# Nanobody substitutions at a charged site on a CRM domain-containing protein

A helical lysine, with an arginine beside it, formed the most distinctive feature of this site on a CRM domain-containing protein. A script chose substitutions in a nanobody directed at the site, and each mutant was built on, and compared with, the best design so far. All structures and binding outcomes were computed, and none was measured.

Target sequence: MIQLSSKERAFLRKLAHNLEPIVRIGKDGIDENVLKSIAEVVKKRELIKVKILQNSSVEIDREMADEIARDTKSVFVDRIGKILIFFKPKTTKDAKITPEFNEFRKSRKNKR

Starting nanobody: EVQLVESGGGLVQAGGSLRLSCVASGIIKKDDVMAWYRQPPGNERDWVATIIRDVTQYADSVKGRFTVSRDNAKNTLYLQMNSLEPEDTATYYCWDDERKIWGQGTLVTVSS

The predicted pose of the binder on its target:
């Protein structure tokens, strides 16, 4: 599991800006279907938004968001209001987000 | 240029059932994210259900009553709607999240 710097989180937040939420958390909270949905879609899409619906009873702090990430083999990027952002690096050549992230990370490590 | 065509809408009494179909003009892969949305008269388009491979999610208002499924051999997404209520009255839209395309919609009217 990779760790993200604050600048890496900001970079991923910027890339996520125009994404629509794909997975939703309703009144049943974070159940098996939510976790399975996150795991499936983040594997394919690399960077996803999860929306906490207004009727959800779940209070999602940083610790819970990190737990969701662990259970879905992804990394928690940030929360913006009712939106959670998760990232999973993809190593196949059809990856779209991961190459940009790796280049950003590489350029940060090569700064003088 | 894939197109989505919904069908199966109509007038139904409360407590009744309908099955909506969404036929794609191109190949739908098993890992394509597909969804149903609905737009009640004079309101915003609301999320109803999502299918990701074999994993499904439902809006709380339809959970237990609606079932999303797909037949990849027929390039068709289905929405089985049972125990319909007047609040289910809406135009139902099929959404292909891979291609970012909407169907034309099919009107469902549930009378009391």
């Amino acid at each position: 599991m990779i760790q993200l710097s604050s600048k890496e989180r900001a970079f991923l937040r910027k890339l996520a800006h125009n994404l629509e939420p794909i997975v939703r958390i309703g009144k049943d909270g974070i159940d098996e279907n939510v976790l399975k949905s996150i795991a499936e879609v983040v594997k394919k899409r690399e960077l996803i938004k999860v929306k906490i619906l207004q009727n959800s009873s779940v209070e999602i702090d940083r610790e819970m968001a990190d737990e969701i990430a662990r259970d879905t083999k992804s990394v928690f990027v940030d929360r913006i209001g009712k939106i959670l952002i998760f990232f999973k690096p993809k190593t196949t050549k059809d990856a779209k987000i991961t190459p940009e992230f790796n280049e950003f990370r590489k350029s940060r490590k090569n700064k003088r | 240029e894939v197109q989505l065509v919904e069908s199966g809408g109509g007038l139904v009494q409360a407590g009744g059932s309908l099955r909506l179909s969404c036929v794609a003009s191109g190949i739908i892969k098993k890992d394509d994210v597909m969804a149903w949305y609905r737009q009640p008269p004079g309101n915003e388009r609301d999320w109803v259900a999502t299918i990701i491979r074999d994993v499904t999610q439902y809006a709380d208002s339809v959970k237990g009553r609606f079932t999303v499924s797909r037949d990849n051999a027929k390039n068709t997404l289905y929405l089985q709607m049972n125990s319909l209520e007047p609040e289910d009255t809406a135009t139902y839209y099929c959404w292909d999240d891979e291609r970012k395309i909407w169907g034309q919609g099919t009107l469902v009217t549930v009378s009391s």

Numbering ran sequentially along each chain rather than by an antibody scheme.

In the starting model, the lysine, target K44, formed salt bridges with binder D31 and D32 in CDR1 and E98 in CDR3. Target R45 paired with binder D97 and E98, with binder K100 nearby. CDR2 lay along the target's helical stretch from K36 to V41. The nanobody framework also took part: Y37 and W47 met the target's strand residue R24, while D60 and K63 reached the target loop from G26 to D28.

## 1. V55G

V55G weakened the modelled interaction. The CDR2 valine had rested against target K36 and S37, whereas glycine only grazed these residues and target N33. Removing the side chain probably left the helix surface uncovered and may have loosened the loop. Binder K63 moved closer against target D28 and binder D60 moved away from it, without making up the loss.

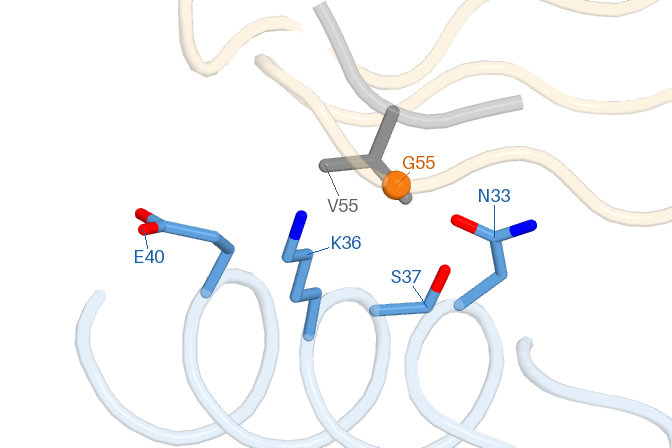
Binder V55G near target N33, K36, S37 and E40, with the old side chain in gray, the new one in orange and target residues in blue. Here and below, any dashes link polar atoms that lie close in one sampled model; some don't hold up in repeat predictions, and the text doesn't count them.

## 2. D97E

D97E was predicted to diminish binding. Like the original CDR3 aspartate, glutamate lay against target I22 and formed a salt bridge with target R45. The contacts did not explain the decline, although a longer, more flexible side chain may cost more to hold in place.

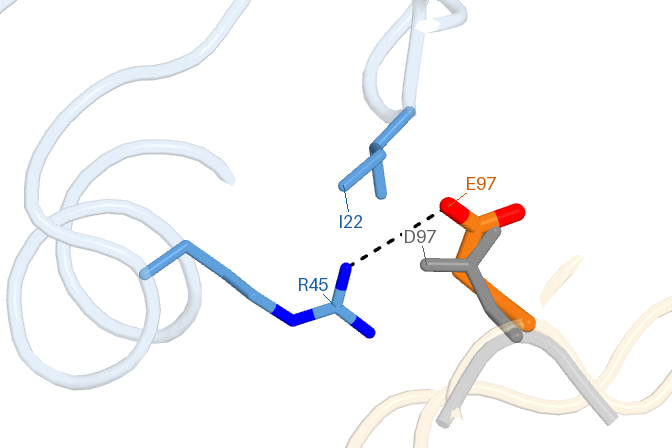
Binder D97E beside target I22 and R45.

## 3. Q57E

With Q57E, the modelled interface deteriorated sharply. The CDR2 glutamine had hydrogen-bonded to the backbone of target R24 and touched target S37, but the mutant could not be placed reliably on the target. Glutamate has nearly the same shape, which suggested that adding a charge or losing the amide's hydrogen-bond donor was responsible.

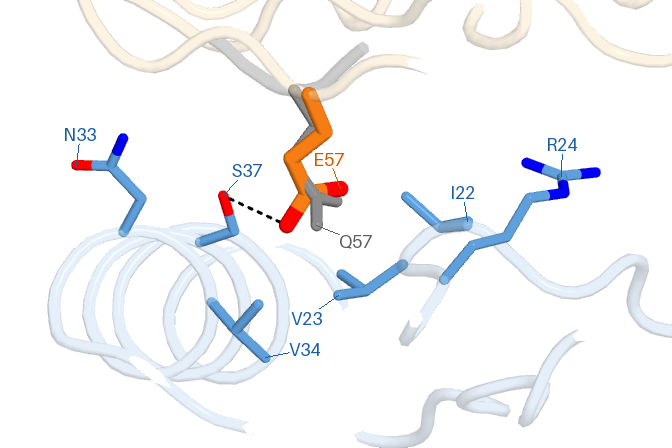
Binder Q57E near target R24, N33, V34 and S37.

## 4. Q57W/E98W

Q57W/E98W made the modelled interaction much weaker, and no dependable binding arrangement emerged. Bulky rings replaced both the amide that bonded to the target R24 backbone and the CDR3 carboxylate that bridged target K44 and R45. Crowding or the loss of these polar contacts could have been the cause, and the two substitutions could not be separated.

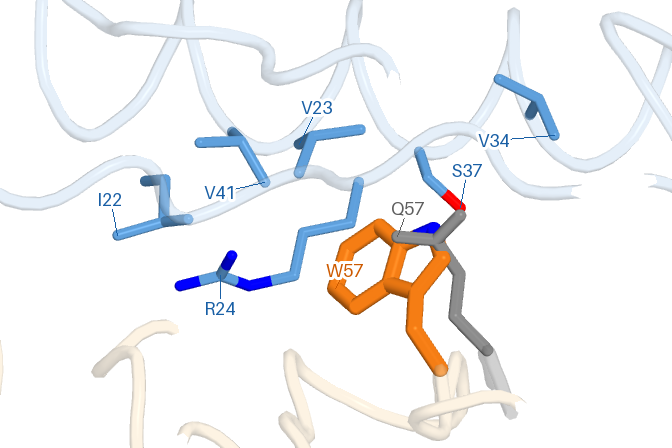
Binder Q57W near target I22, R24, S37 and V41.

## 5. D97G

D97G was predicted to diminish binding greatly. Glycine made a backbone hydrogen bond to target R45, but the aspartate's salt bridge to R45 and its contact with target I22 were gone. Binder W95 now met I22, and binder K100 no longer sat near the like charge of R45. Neither change appeared to compensate for the missing carboxylate.

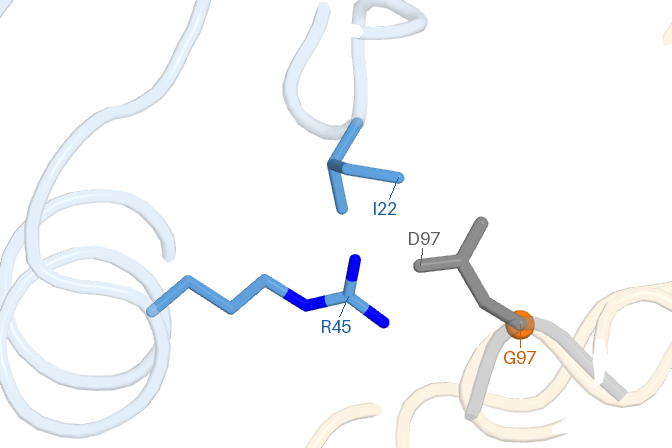
Binder D97G beside target I22 and R45.

## 6. V55D

The modelled interface deteriorated markedly with V55D. Aspartate kept the valine's contact with target K36 but lost the one with target S37, as did binder Q57. It formed no salt bridge with K36 and instead lay close to target E40, so repulsion between the two carboxylates was a likely cause.

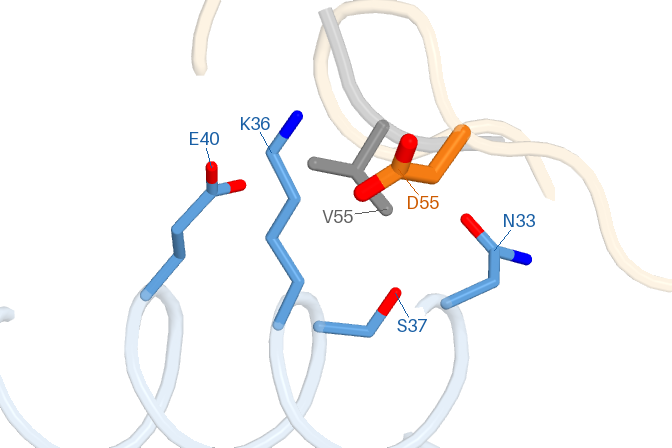
Binder V55D near target K36, S37 and E40.

## 7. R53N/Q57N

R53N/Q57N strengthened the modelled interaction, and this double CDR2 mutant became the best design so far. Binder N53 hydrogen-bonded to target E40 in place of the arginine's salt bridge. Binder N57 left the target R24 backbone and settled against target N33, hydrogen-bonding to its backbone and to target S37.

In addition, binder I52 met target E40, and the backbone of binder T56 bonded to target N33. The shorter side chains may have let CDR2 sit closer to the helix, although neither substitution could be credited alone.

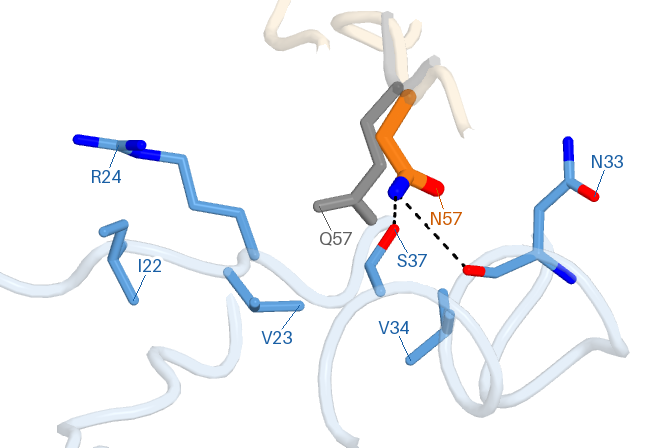
Binder Q57N near target R24, N33, V34 and S37.

## 8. D97G

Tried again on the R53N/Q57N background, D97G weakened the modelled interaction. The salt bridge to target R45 once more gave way to a backbone hydrogen bond, binder W95 met target I22, and binder K100 moved away from R45. The penalty was smaller than before, but both backgrounds pointed to the value of the aspartate.

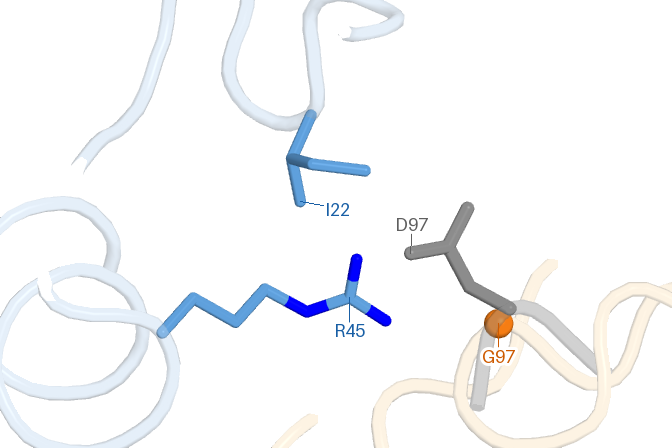
Binder D97G next to target I22 and R45.

## 9. T56R

T56R left predicted binding essentially unchanged and was not carried forward. This CDR2 position hydrogen-bonded to target N33 through its backbone, which arginine did as well as threonine. The new side chain found no partner, and an added contact between binder V55 and target N33 brought no evident benefit.

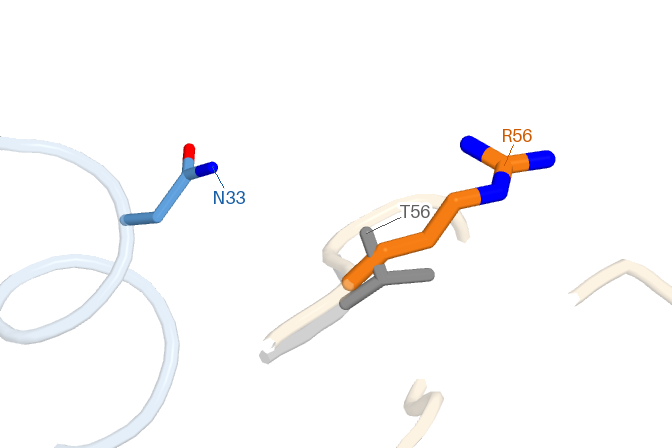
Binder T56R beside target N33.

## 10. D31G/D97T

D31G/D97T caused a large deterioration in the modelled interface. In CDR1, glycine kept the backbone hydrogen bond to target K44 but lost the aspartate's salt bridge and close contact with it. In CDR3, threonine only brushed target I22 and R45, and binder K100 drew away from R45. Removing a charge partner from each basic residue probably explained the result, though the share of each substitution was unknown.

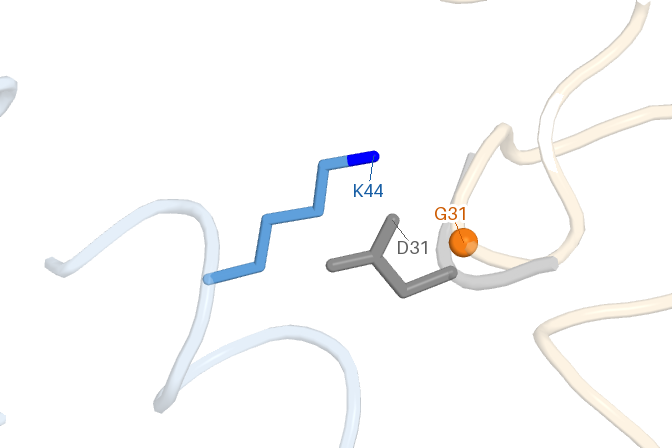
Binder D31G beside target K44.

## 11. V55A

V55A was predicted to boost binding and was kept, joining R53N/Q57N in the best design so far. Alanine preserved the valine's contacts with target K36 and S37 while the loop around it shifted. Binder N53 fitted against target E40, the T56 backbone bond switched from target N33 to S37, and N57 bonded to the target R24 backbone. Binder Y37 lost its hydrogen bond to R24.

A methyl group seemed sufficient to cover the helix, which glycine had failed to do on the starting background, while taking less room than valine.

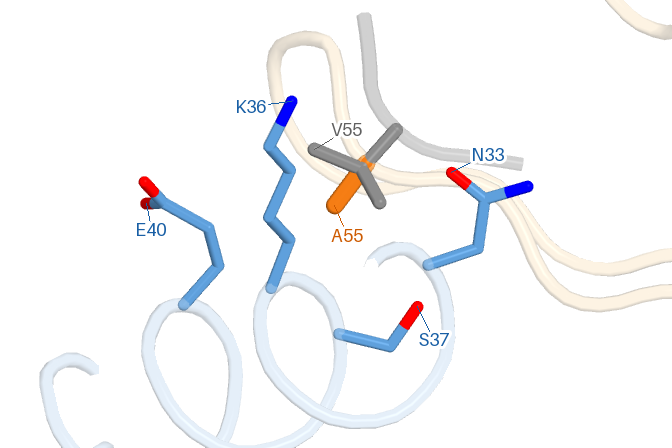
Binder V55A near target N33, K36, S37 and E40.

## 12. D32Q/T56Q

The modelled interaction became weaker with D32Q/T56Q. Neutral Q32 in CDR1 made only glancing contact with target K44, where aspartate had formed a salt bridge, and binder D31 lost its backbone hydrogen bond to that lysine. Binder Q56 kept the backbone bond to target S37. The contacts therefore pointed to D32Q, although it was not tested alone.

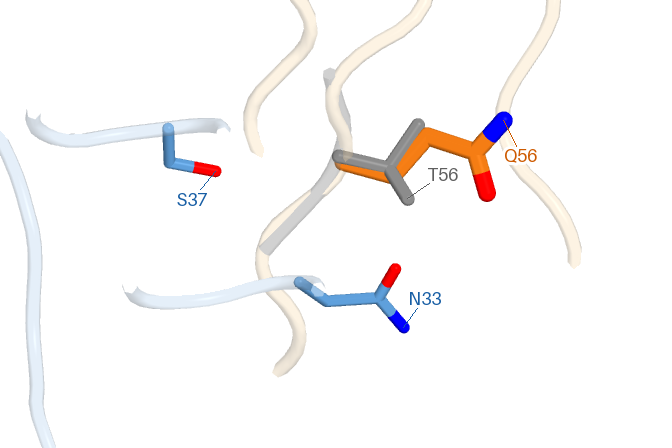
Binder T56Q near target N33 and S37.

## 13. D97F

D97F diminished predicted binding. Phenylalanine lay against target I22, a reasonable nonpolar pairing, but gave up the aspartate's salt bridge to target R45. Hydrophobic contact was apparently a poor exchange for charge pairing here.

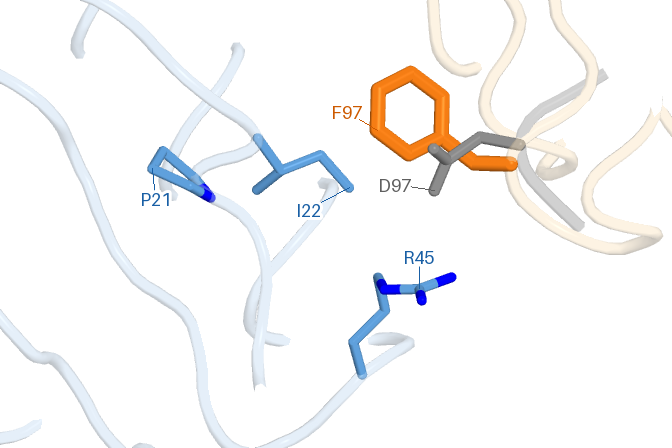
Binder D97F near target P21, I22 and R45.

## 14. K29E

K29E made no appreciable difference to the modelled interface and was not kept. Neither lysine nor glutamate at this CDR1 position made lasting contact with the target. Extra negative charge seemed to offer little without a basic partner within reach.

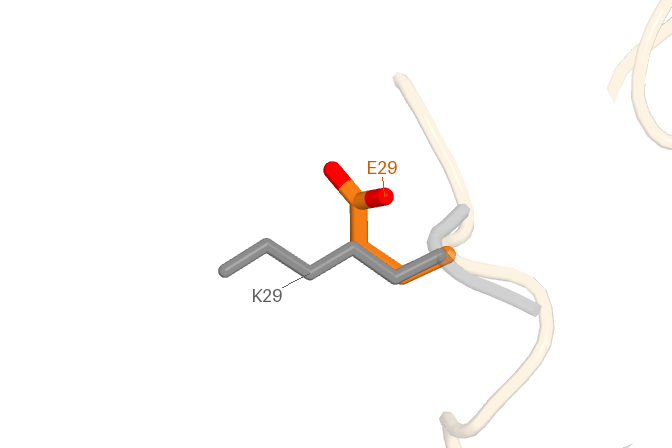
Binder K29E, with no target residue close enough to be drawn.

## 15. N57F

N57F weakened the modelled interaction severely, leaving no reliable placement of the nanobody. The CDR2 asparagine had hydrogen-bonded to the target R24 backbone, which a phenyl ring cannot do. Together with the glutamate and tryptophan mutants, this suggested that the space between the target's strand and helix suited a compact, neutral, polar group.

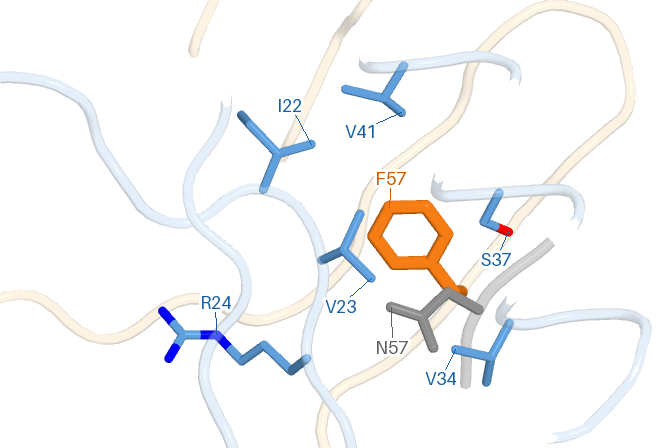
Binder N57F near target I22, R24, S37 and V41.

## 16. I52V/T56S

The modelled interface deteriorated with I52V/T56S, which removed a methyl group from each of two CDR2 residues. Binder V52 still touched target E40 and V41, and binder S56 kept the backbone bond to target S37. The contacts thus gave no clear explanation; a looser fit was possible but could not be assigned to either substitution.

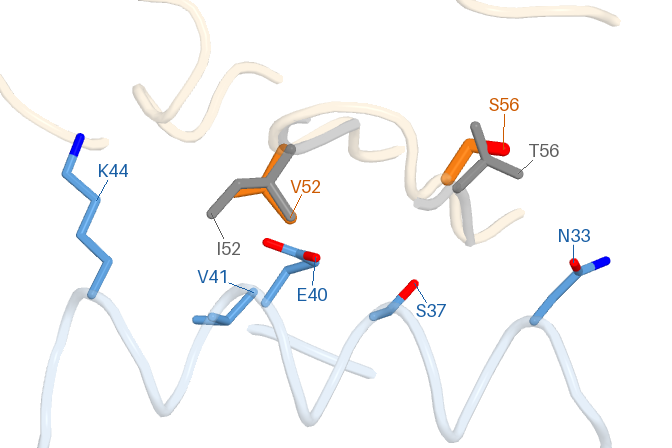
Binder I52V/T56S near target S37, E40, V41 and K44.

## 17. V33I

V33I improved the modelled interface, and the mutant became the best design so far. The CDR1 valine had touched only target I22, whereas isoleucine also reached target V41 and R45. Binder D97 gained a backbone hydrogen bond to R45 as well. The extra carbon probably filled a nonpolar gap beside the salt bridges.

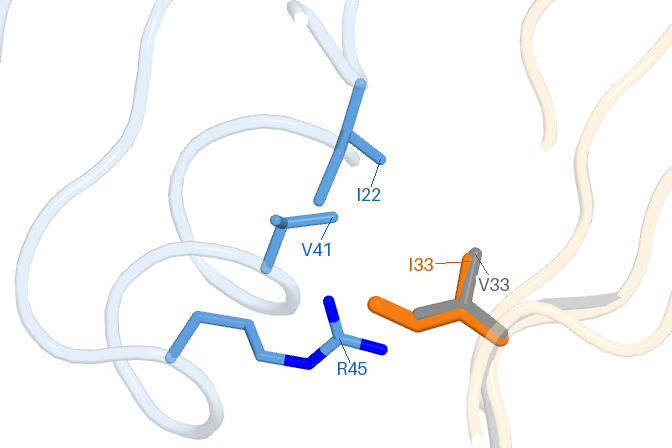
Binder V33I among target I22, V41 and R45.

## The resulting design and what the target favored

The best design overall carried V33I/R53N/V55A/Q57N. Its interface was modelled with confidence, and its predicted binding was far stronger than that of the starting nanobody.

Final nanobody: EVQLVESGGGLVQAGGSLRLSCVASGIIKKDDIMAWYRQPPGNERDWVATIINDATNYADSVKGRFTVSRDNAKNTLYLQMNSLEPEDTATYYCWDDERKIWGQGTLVTVSS

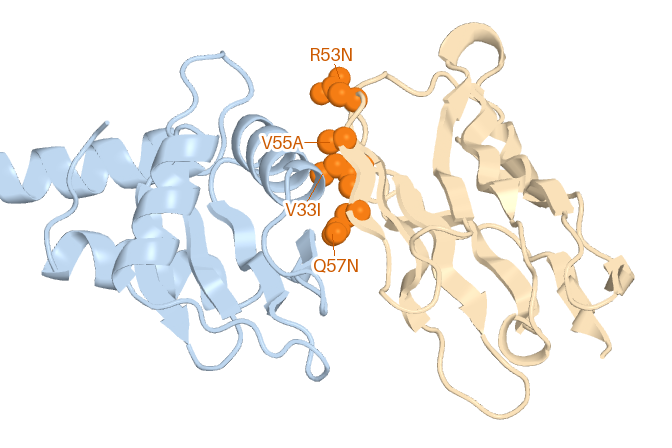
The whole final complex, with the target in pale blue, the binder in pale orange and the side chains that differ from the start as orange spheres.

The predictions favored acidic residues around target K44 and R45, supplied by binder D31, D32, D97 and E98. The evidence was clearest at position 97, where aspartate outperformed glutamate, glycine and phenylalanine; the other three were changed only in double mutants. Beside these charges, the nonpolar patch of target I22 and V41 favored isoleucine at binder position 33, with binder I52 also covering V41.

Along the target helix, the predictions favored compact CDR2 side chains: alanine at 55 against target K36, S37 and E40, and the jointly introduced asparagines at 53 and 57, bonding to target E40 and the R24 backbone. Binder position 56 contributed through its backbone and tolerated arginine. Framework W47 against target R24, D60 against target G26 and K27, and K63 paired with target D28 and D31 completed the interface, but were never varied.

The changes to avoid, according to the predictions, were removing the acidic partners of target K44 and R45, placing glycine or aspartate at binder position 55, and putting glutamate or an aromatic ring at binder position 57.